Q: A tryptophan sits among phenylalanines at this site on SutR, a bacterial transcriptional regulator.

The target sequence is MNSKAFVAQISQRLRELRIARGWSLDAAAKKTGVSKAMLGQVERGESSPTIGTLWKIASGFESSFSSFFSEQSEKKEPSVTFPNDPAMQIHTIFPYSSDTRMEVFEITLCDNHEQQSSPHQLGVIEHVIVVEGTLEFYFDGTWHTLVVGEKTRFYADQPHAYRVVGDRGVFHNIINYPHTDSSTEL

The starting minibinder is SPDDNEVSVKEFYEMLDKNGLPLSRRQIQEVLMKVLKKDGPFDENDETQLIKFDQFVEIITDLLRILRQ

The two are predicted to dock like this:
């Protein structure tokens, strides 16, 4: 990919990520340390960002390089896939529907299993609700422990992981796929 | 960084460590050696070897291509 195509891709991804997070340009400027004027110019394709500016943007959005820099030649229906592992059993409660932009799984982890997850698509949010046992979730650079009835949510376009403490744990994973168009107002 | 449009090899590894990229150090070194035209591995703390914007784009593109394999 040449540098001109790369810059055009970054312009589109910056806008998509900002809208998915519900951030204004002012909020994004605060998070990234890049001026509102510069972010606006980059989003509109009016300015080519430097490496330093790209790094500040990716870091401020807490987005992985693979999520931020990947080509968008992929189509269409968003999907999360899981490895075939006997210590991790997955049951789809509600498959993806464009009406809701959500996908819901019941996930069972066994035998102190720890499942590493690569970052998902930009702006994907995972909501986890513990149904059985004690589970731990890695996001925002740390582990979070949850017991039955507890819940949390996190942006899943970062490195994240799930693990069970003990023999068995069950959680519901409610995955929200954001809109990628400008209809999300900030 | 002394130049926002160039980064050292050290700064590049720092960026990768912060933002996560599930590639081995060997895979990253092979792409760096190819794009920067060096016959042996870089010291990950090398502050003198610089990566220019066009080289950065080529490196990132190649690393992402490896991830798809």
């Amino acid at each position: 990919m040449n540098s001109k195509a790369f810059v055009a891709q970054i312009s589109q991804r910056l806008r998509e990520l900002r809208i998915a997070r519900g951030w204004s340009l002012d909020a994004a400027a605060k998070k990234t340390g890049v001026s509102k004027a510069m972010l606006g110019q980059v989003e509109r394709g009016e300015s080519s960002p430097t490496i330093g500016t790209l790094w500040k943007i990716a870091s401020g959005f807490e987005s992985s390089f693979s999520s931020f820099f990947s080509e968008q030649s992929e189509k269409k229906e968003p999907s999360v896939t899981f490895p075939n592992d006997p210590a991790m059993q997955i049951h789809t409660i509600f498959p993806y529907s464009s009406d809701t932009r959500m996908e819901v799984f019941e996930i069972t982890l066994c035998d102190n299993h720890e499942q590493q997850s690569s970052p998902h698509q930009l702006g994907v949010i995972e909501h986890v609700i513990v149904v059985e046992g004690t589970l731990e979730f890695y996001f925002d650079g740390t582990w979070h422990t949850l017991v039955v009835g507890e819940k949390t949510r996190f942006y899943a376009d970062q490195p994240h992981a799930y693990r069970v403490v003990g023999d068995r744990g069950v959680f519901h994973n409610i995955i929200n796929y954001p809109h990628t168009d400008s209809s999300t107002e900030l | 960084s002394p130049d926002d449009n160039e980064v050292s090899v050290k700064e590049f590894y720092e960026m990768l460590d912060k933002n996560g990229l599930p590639l081995s150090r060997r895979q990253i070194q092979e792409v760096l050696m190819k794009v920067l035209k060096k016959d042996g591995p870089f010291d990950e703390n090398d502050e003198t070897q610089l990566i220019k914007f066009d080289q950065f784009v080529e490196i990132i593109t190649d690393l992402l291509r490896i991830l798809r394999q």

How does it dock?

A: Mainly through its first and third helices, against the target's W55, I51, F6, F65 and F69. All structures and outcomes here are computed, not measured.

Q: What do the binder replacements N19F, R26L and R68N do?

A: Predicted affinity is about unchanged, so the starting design remains the incumbent. In helix 1, N19 meets only the target's F65, while F19 adds W55, A58 and S64 in a shifted pose. Position 26 stays off the interface, and 68 loses a faint contact. The broader packing brings no net benefit.

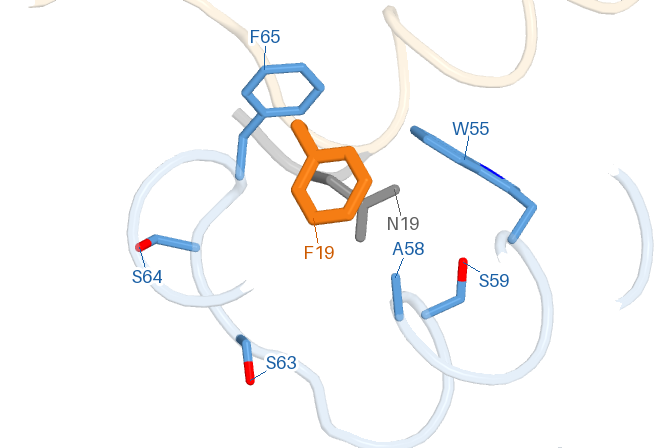
N19F near the target's W55, A58 and F65, with the old side chain gray, the new one orange and target residues blue. Only one of the repeated predictions is pictured each time, with dashes for its possible hydrogen bonds; some don't hold up in repeat predictions, and the text doesn't count them.

Q: And N19M with L21M?

A: This candidate is predicted to bind more tightly and becomes the incumbent. M19 reaches beyond the target's F65 to A58, S64, F68 and F69, while loop residue M21 firms up a glancing contact with F65. Flexible, nonpolar methionine plausibly suits this aromatic patch, though the replacements share the credit.

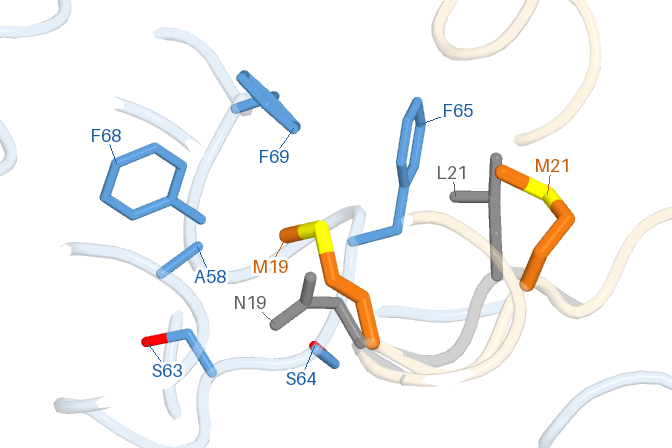
N19M and L21M by the target's A58, F65, F68 and F69, with the old binder overlaid on the new pose.

Q: What about D4E, K18Q and L64N?

A: Predicted affinity is higher, and all three carry forward. K18 only grazes the target's W55, whereas Q18 hydrogen-bonds to W55 and S59. In helix 3, N64 trades leucine's packing for a hydrogen bond to the target's F69 backbone, and loop residue E4 brushes its T50. Well-placed amides may explain the gain.

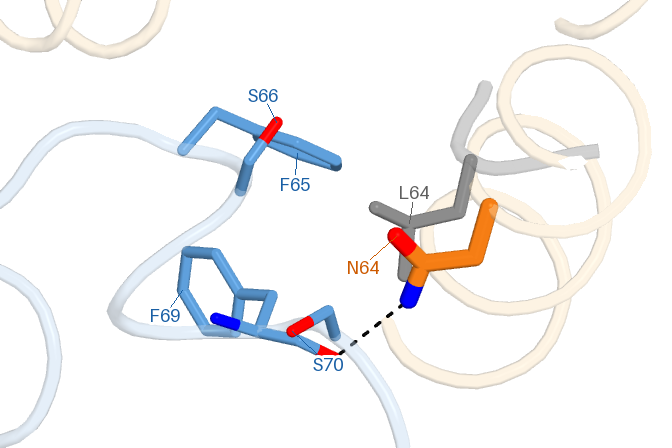
L64N beside the target's F65, F69 and S70.

Q: How do E11R, E14K and R68A fare?

A: They leave predicted affinity about level and are not kept. Both helix 1 glutamates lie against the target's W55, while their positively charged successors make no lasting contact. A68 gives up a light touch on the target's E71. These contacts seem dispensable here.

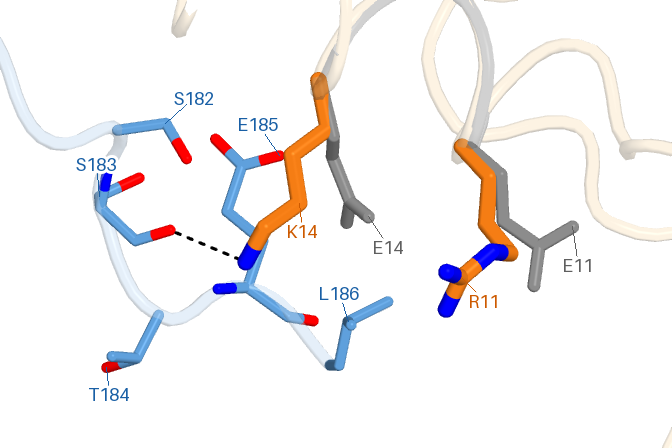
E14K and E11R with the target's S182 to L186, the old binder overlaid on the new pose.

Q: What follows from E11G and L16F?

A: The candidate is predicted to bind more weakly than the incumbent. In helix 1, positions 11 and 16 lose the target's W55 and F65 respectively, and the binder's M19 loses F68. Since E11R also gives up W55, likelier causes are glycine loosening the helix or phenylalanine fitting poorly.

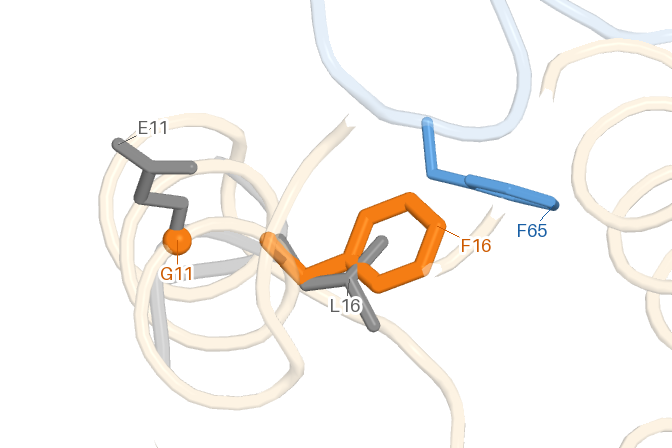
L16F and E11G with the target's F65, the old binder overlaid on the new pose.

Q: And E4W, E11D and I60L?

A: Predicted affinity is lower. W4 gains packing on the target's I51, G52 and W55, but D11 loses W55. In helix 3, L60 keeps isoleucine's partners, the target's F6, F65 and F69. The binder's E14 and F56 slip off W55 and F69 respectively, perhaps outweighing the new packing.

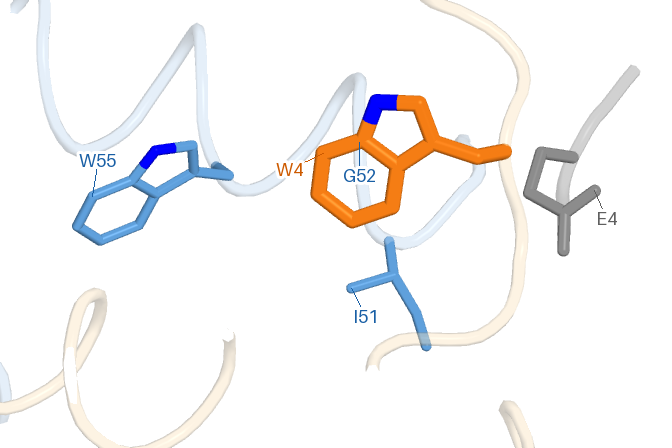
E4W beside the target's I51, G52 and W55.

Q: What happens with F53W and N64V?

A: Predicted affinity holds roughly steady, and the incumbent stays. In helix 3, W53 retains phenylalanine's contacts with the target's F6, V7 and I51, adds T50 and hydrogen-bonds to S3, a bond the binder's D54 loses. V64 swaps its hydrogen bond for packing. Gains and losses may cancel.

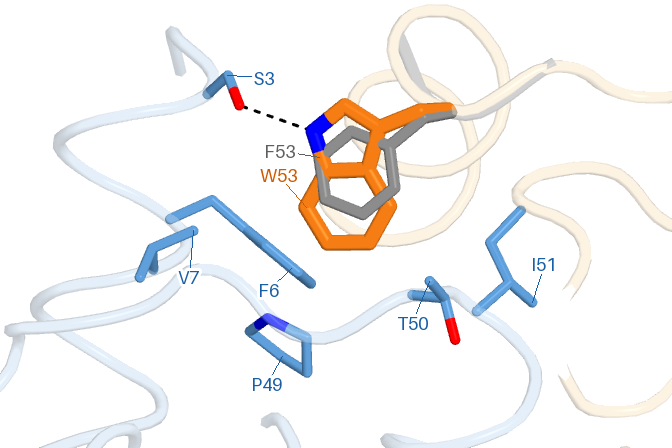
F53W among the target's S3, F6, V7 and I51, with the old binder overlaid on the new pose.

Q: What of N5Y, Q18F and L63V?

A: Predicted affinity is far lower, and no reliable pose emerges. In the incumbent, loop residue N5 hydrogen-bonds to the target's I51 backbone, Q18 bonds to its W55 and S59, and L63 rests on its F65. Losing both amides may matter, but the new contacts are unknown.

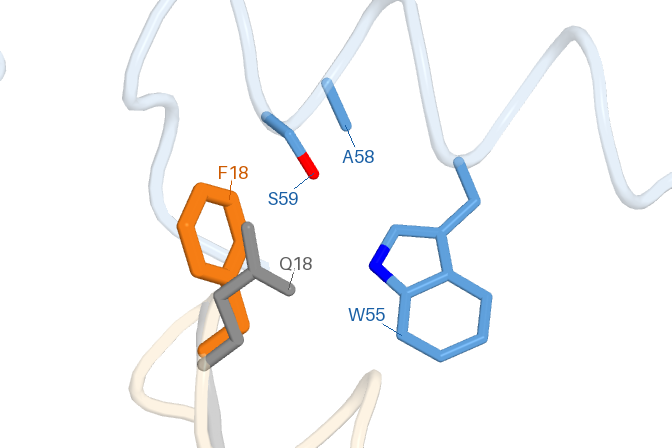
Q18F near the target's W55, A58 and S59, with the variant laid onto the incumbent's pose.

Q: How about Q18N, M19L and I60L?

A: This candidate is predicted to bind much more weakly. N18 touches the target's W55 without glutamine's hydrogen bonds, and L19 no longer reaches its S64 or F68. L60 keeps its partners, though the binder's E14 and F56 again lose contacts. The shorter side chains probably lack the necessary reach.

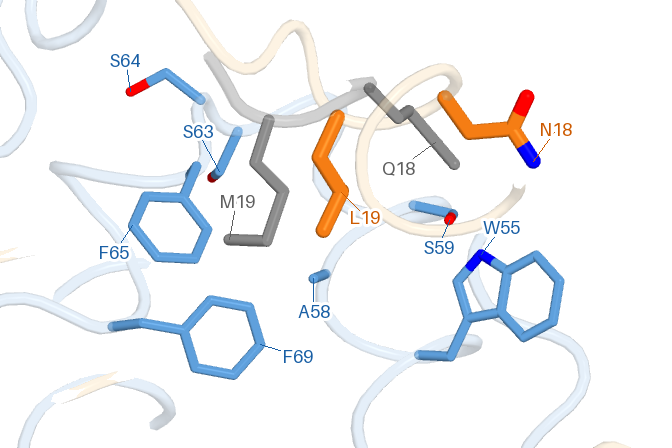
M19L and Q18N by the target's W55, S59, F65 and F69.

Q: And N5Y with G20W?

A: Predicted affinity is much lower. Y5 hydrogen-bonds to the target's S48 backbone instead of I51, and loop residue W20 turns a faint contact with its F65 into a backbone bond. The pose shifts, and the binder's M19 loses S64 and F68. The added bulk may displace the binder.

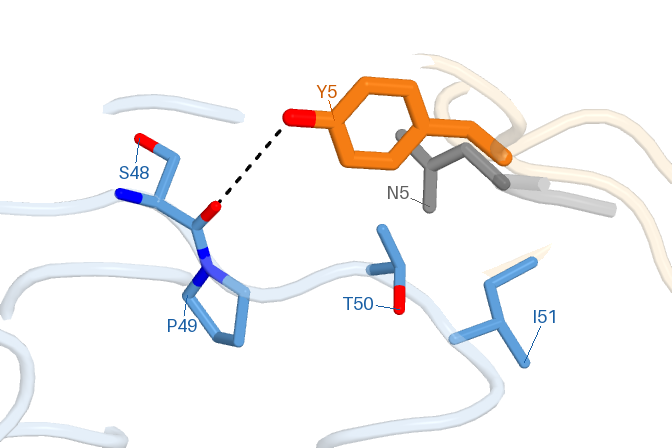
N5Y near the target's S48, T50 and I51, with the old binder overlaid on the new pose.

Q: What do G20K, Q29N and E58D give?

A: A design predicted to bind more tightly, which becomes the incumbent. K20 drops glycine's faint contact, N29 in helix 2 stays clear of the target, and D58 in helix 3 just grazes its M1. The binder's Q18 and F56 gain packing on the target's S59 and F6 respectively, but the replacements' own contacts do not explain the improvement.

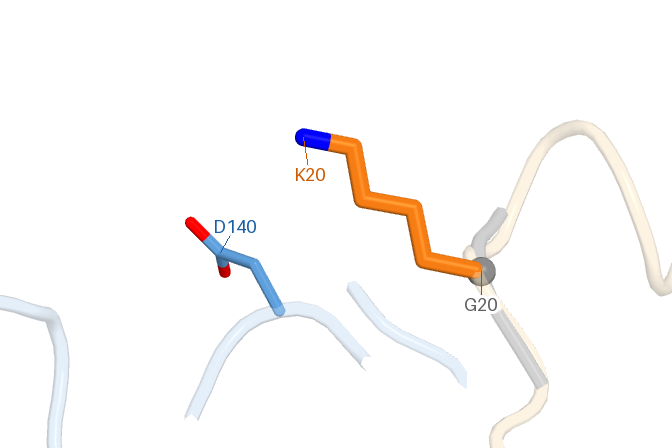
G20K with the target's D140, the old binder overlaid on the new pose.

Q: What about E4F, K20E and V57Q?

A: Predicted affinity is far lower. F4 loses a backbone bond to the target's G52, and position 20 still makes no stable contact. In helix 3, Q57 abandons valine's packing on the target's S3 and F6. The pose shifts and helix 1 loses contacts with the target's W55. Polar glutamine may suit valine's nonpolar niche poorly.

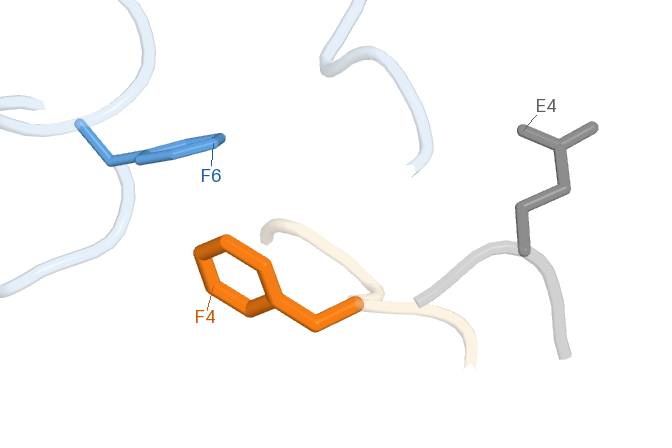
E4F with the target's F6, the old binder overlaid on the new pose.

Q: And M15F, F56L and V57H?

A: The candidate is predicted to bind far more weakly, with no trustworthy pose. In the incumbent, M15 lies on the target's W55, F56 spans its F6, I51 and F69, and V57 meets its S3 and F6. Reshaping all three probably disrupts the hydrophobic fit.

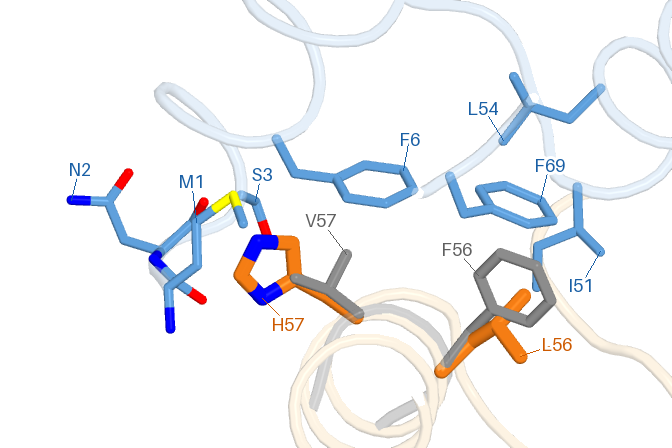
F56L and V57H near the target's F6, I51 and F69, with the variant laid onto the incumbent's pose.

Q: How do P22I, F53M and F56M compare?

A: Predicted affinity is much lower, and the binder docks differently. Loop position 22 stays off the interface. M53 loses the target's S3 and V7, while M56 exchanges its F6 and F69 for F65. Rigid rings may fill this surface better than flexible chains.

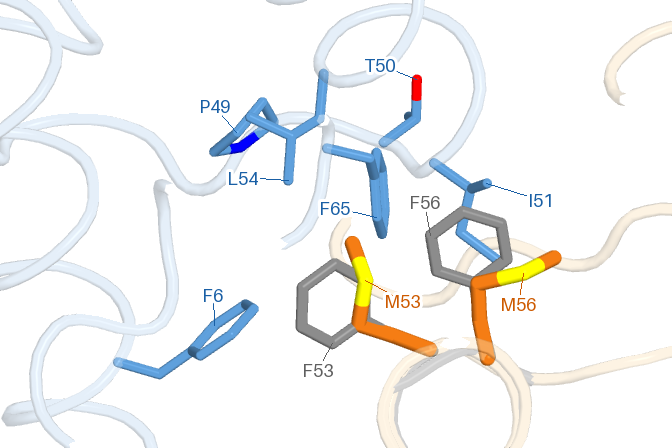
F53M and F56M by the target's F6, I51 and F65, with the old binder overlaid on the new pose.

Q: What about V7F and K52R?

A: Predicted affinity is far lower, with no dependable pose. Both are strand positions: V7 sits against the target's I51, and K52 skims it. Phenylalanine may crowd that spot, though neither replacement is isolated.

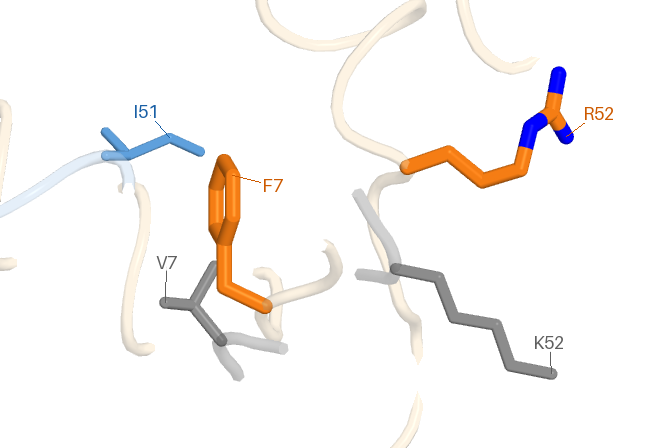
V7F and K52R near the target's I51.

Q: Which design comes out best?

A: The one carrying D4E, K18Q, N19M, G20K, L21M, Q29N, E58D and L64N, predicted to bind far more tightly than the start.

Its sequence is SPDENEVSVKEFYEMLDQMKMPLSRRQINEVLMKVLKKDGPFDENDETQLIKFDQFVDIITDLNRILRQ

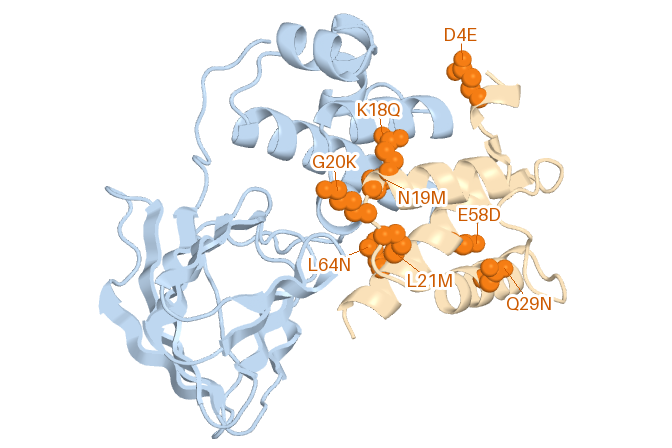
The final complex, with the target pale blue, the binder pale orange and side chains that differ from the start as orange spheres.

Q: What does this target want from a binder?

A: The predictions favor a hydrophobic core with polar partners at its edges. Binder methionines at 19 and 21 cover the target's F65, with M19 extending to F68 and F69. Aromatic rings at 53 and 56, alongside V7, V57 and I60, cover the target's F6, I51 and F69. The binder's Q18 hydrogen-bonds to W55 and S59, and its N5 to the I51 backbone, while position 64 accepts polar or nonpolar residues.

They disfavor candidates that shorten binder positions 18 and 19, remove the rings at 53 and 56, make 57 polar, or put bulky aromatics at 4, 5 or 7. These are tendencies, because every candidate combines several replacements.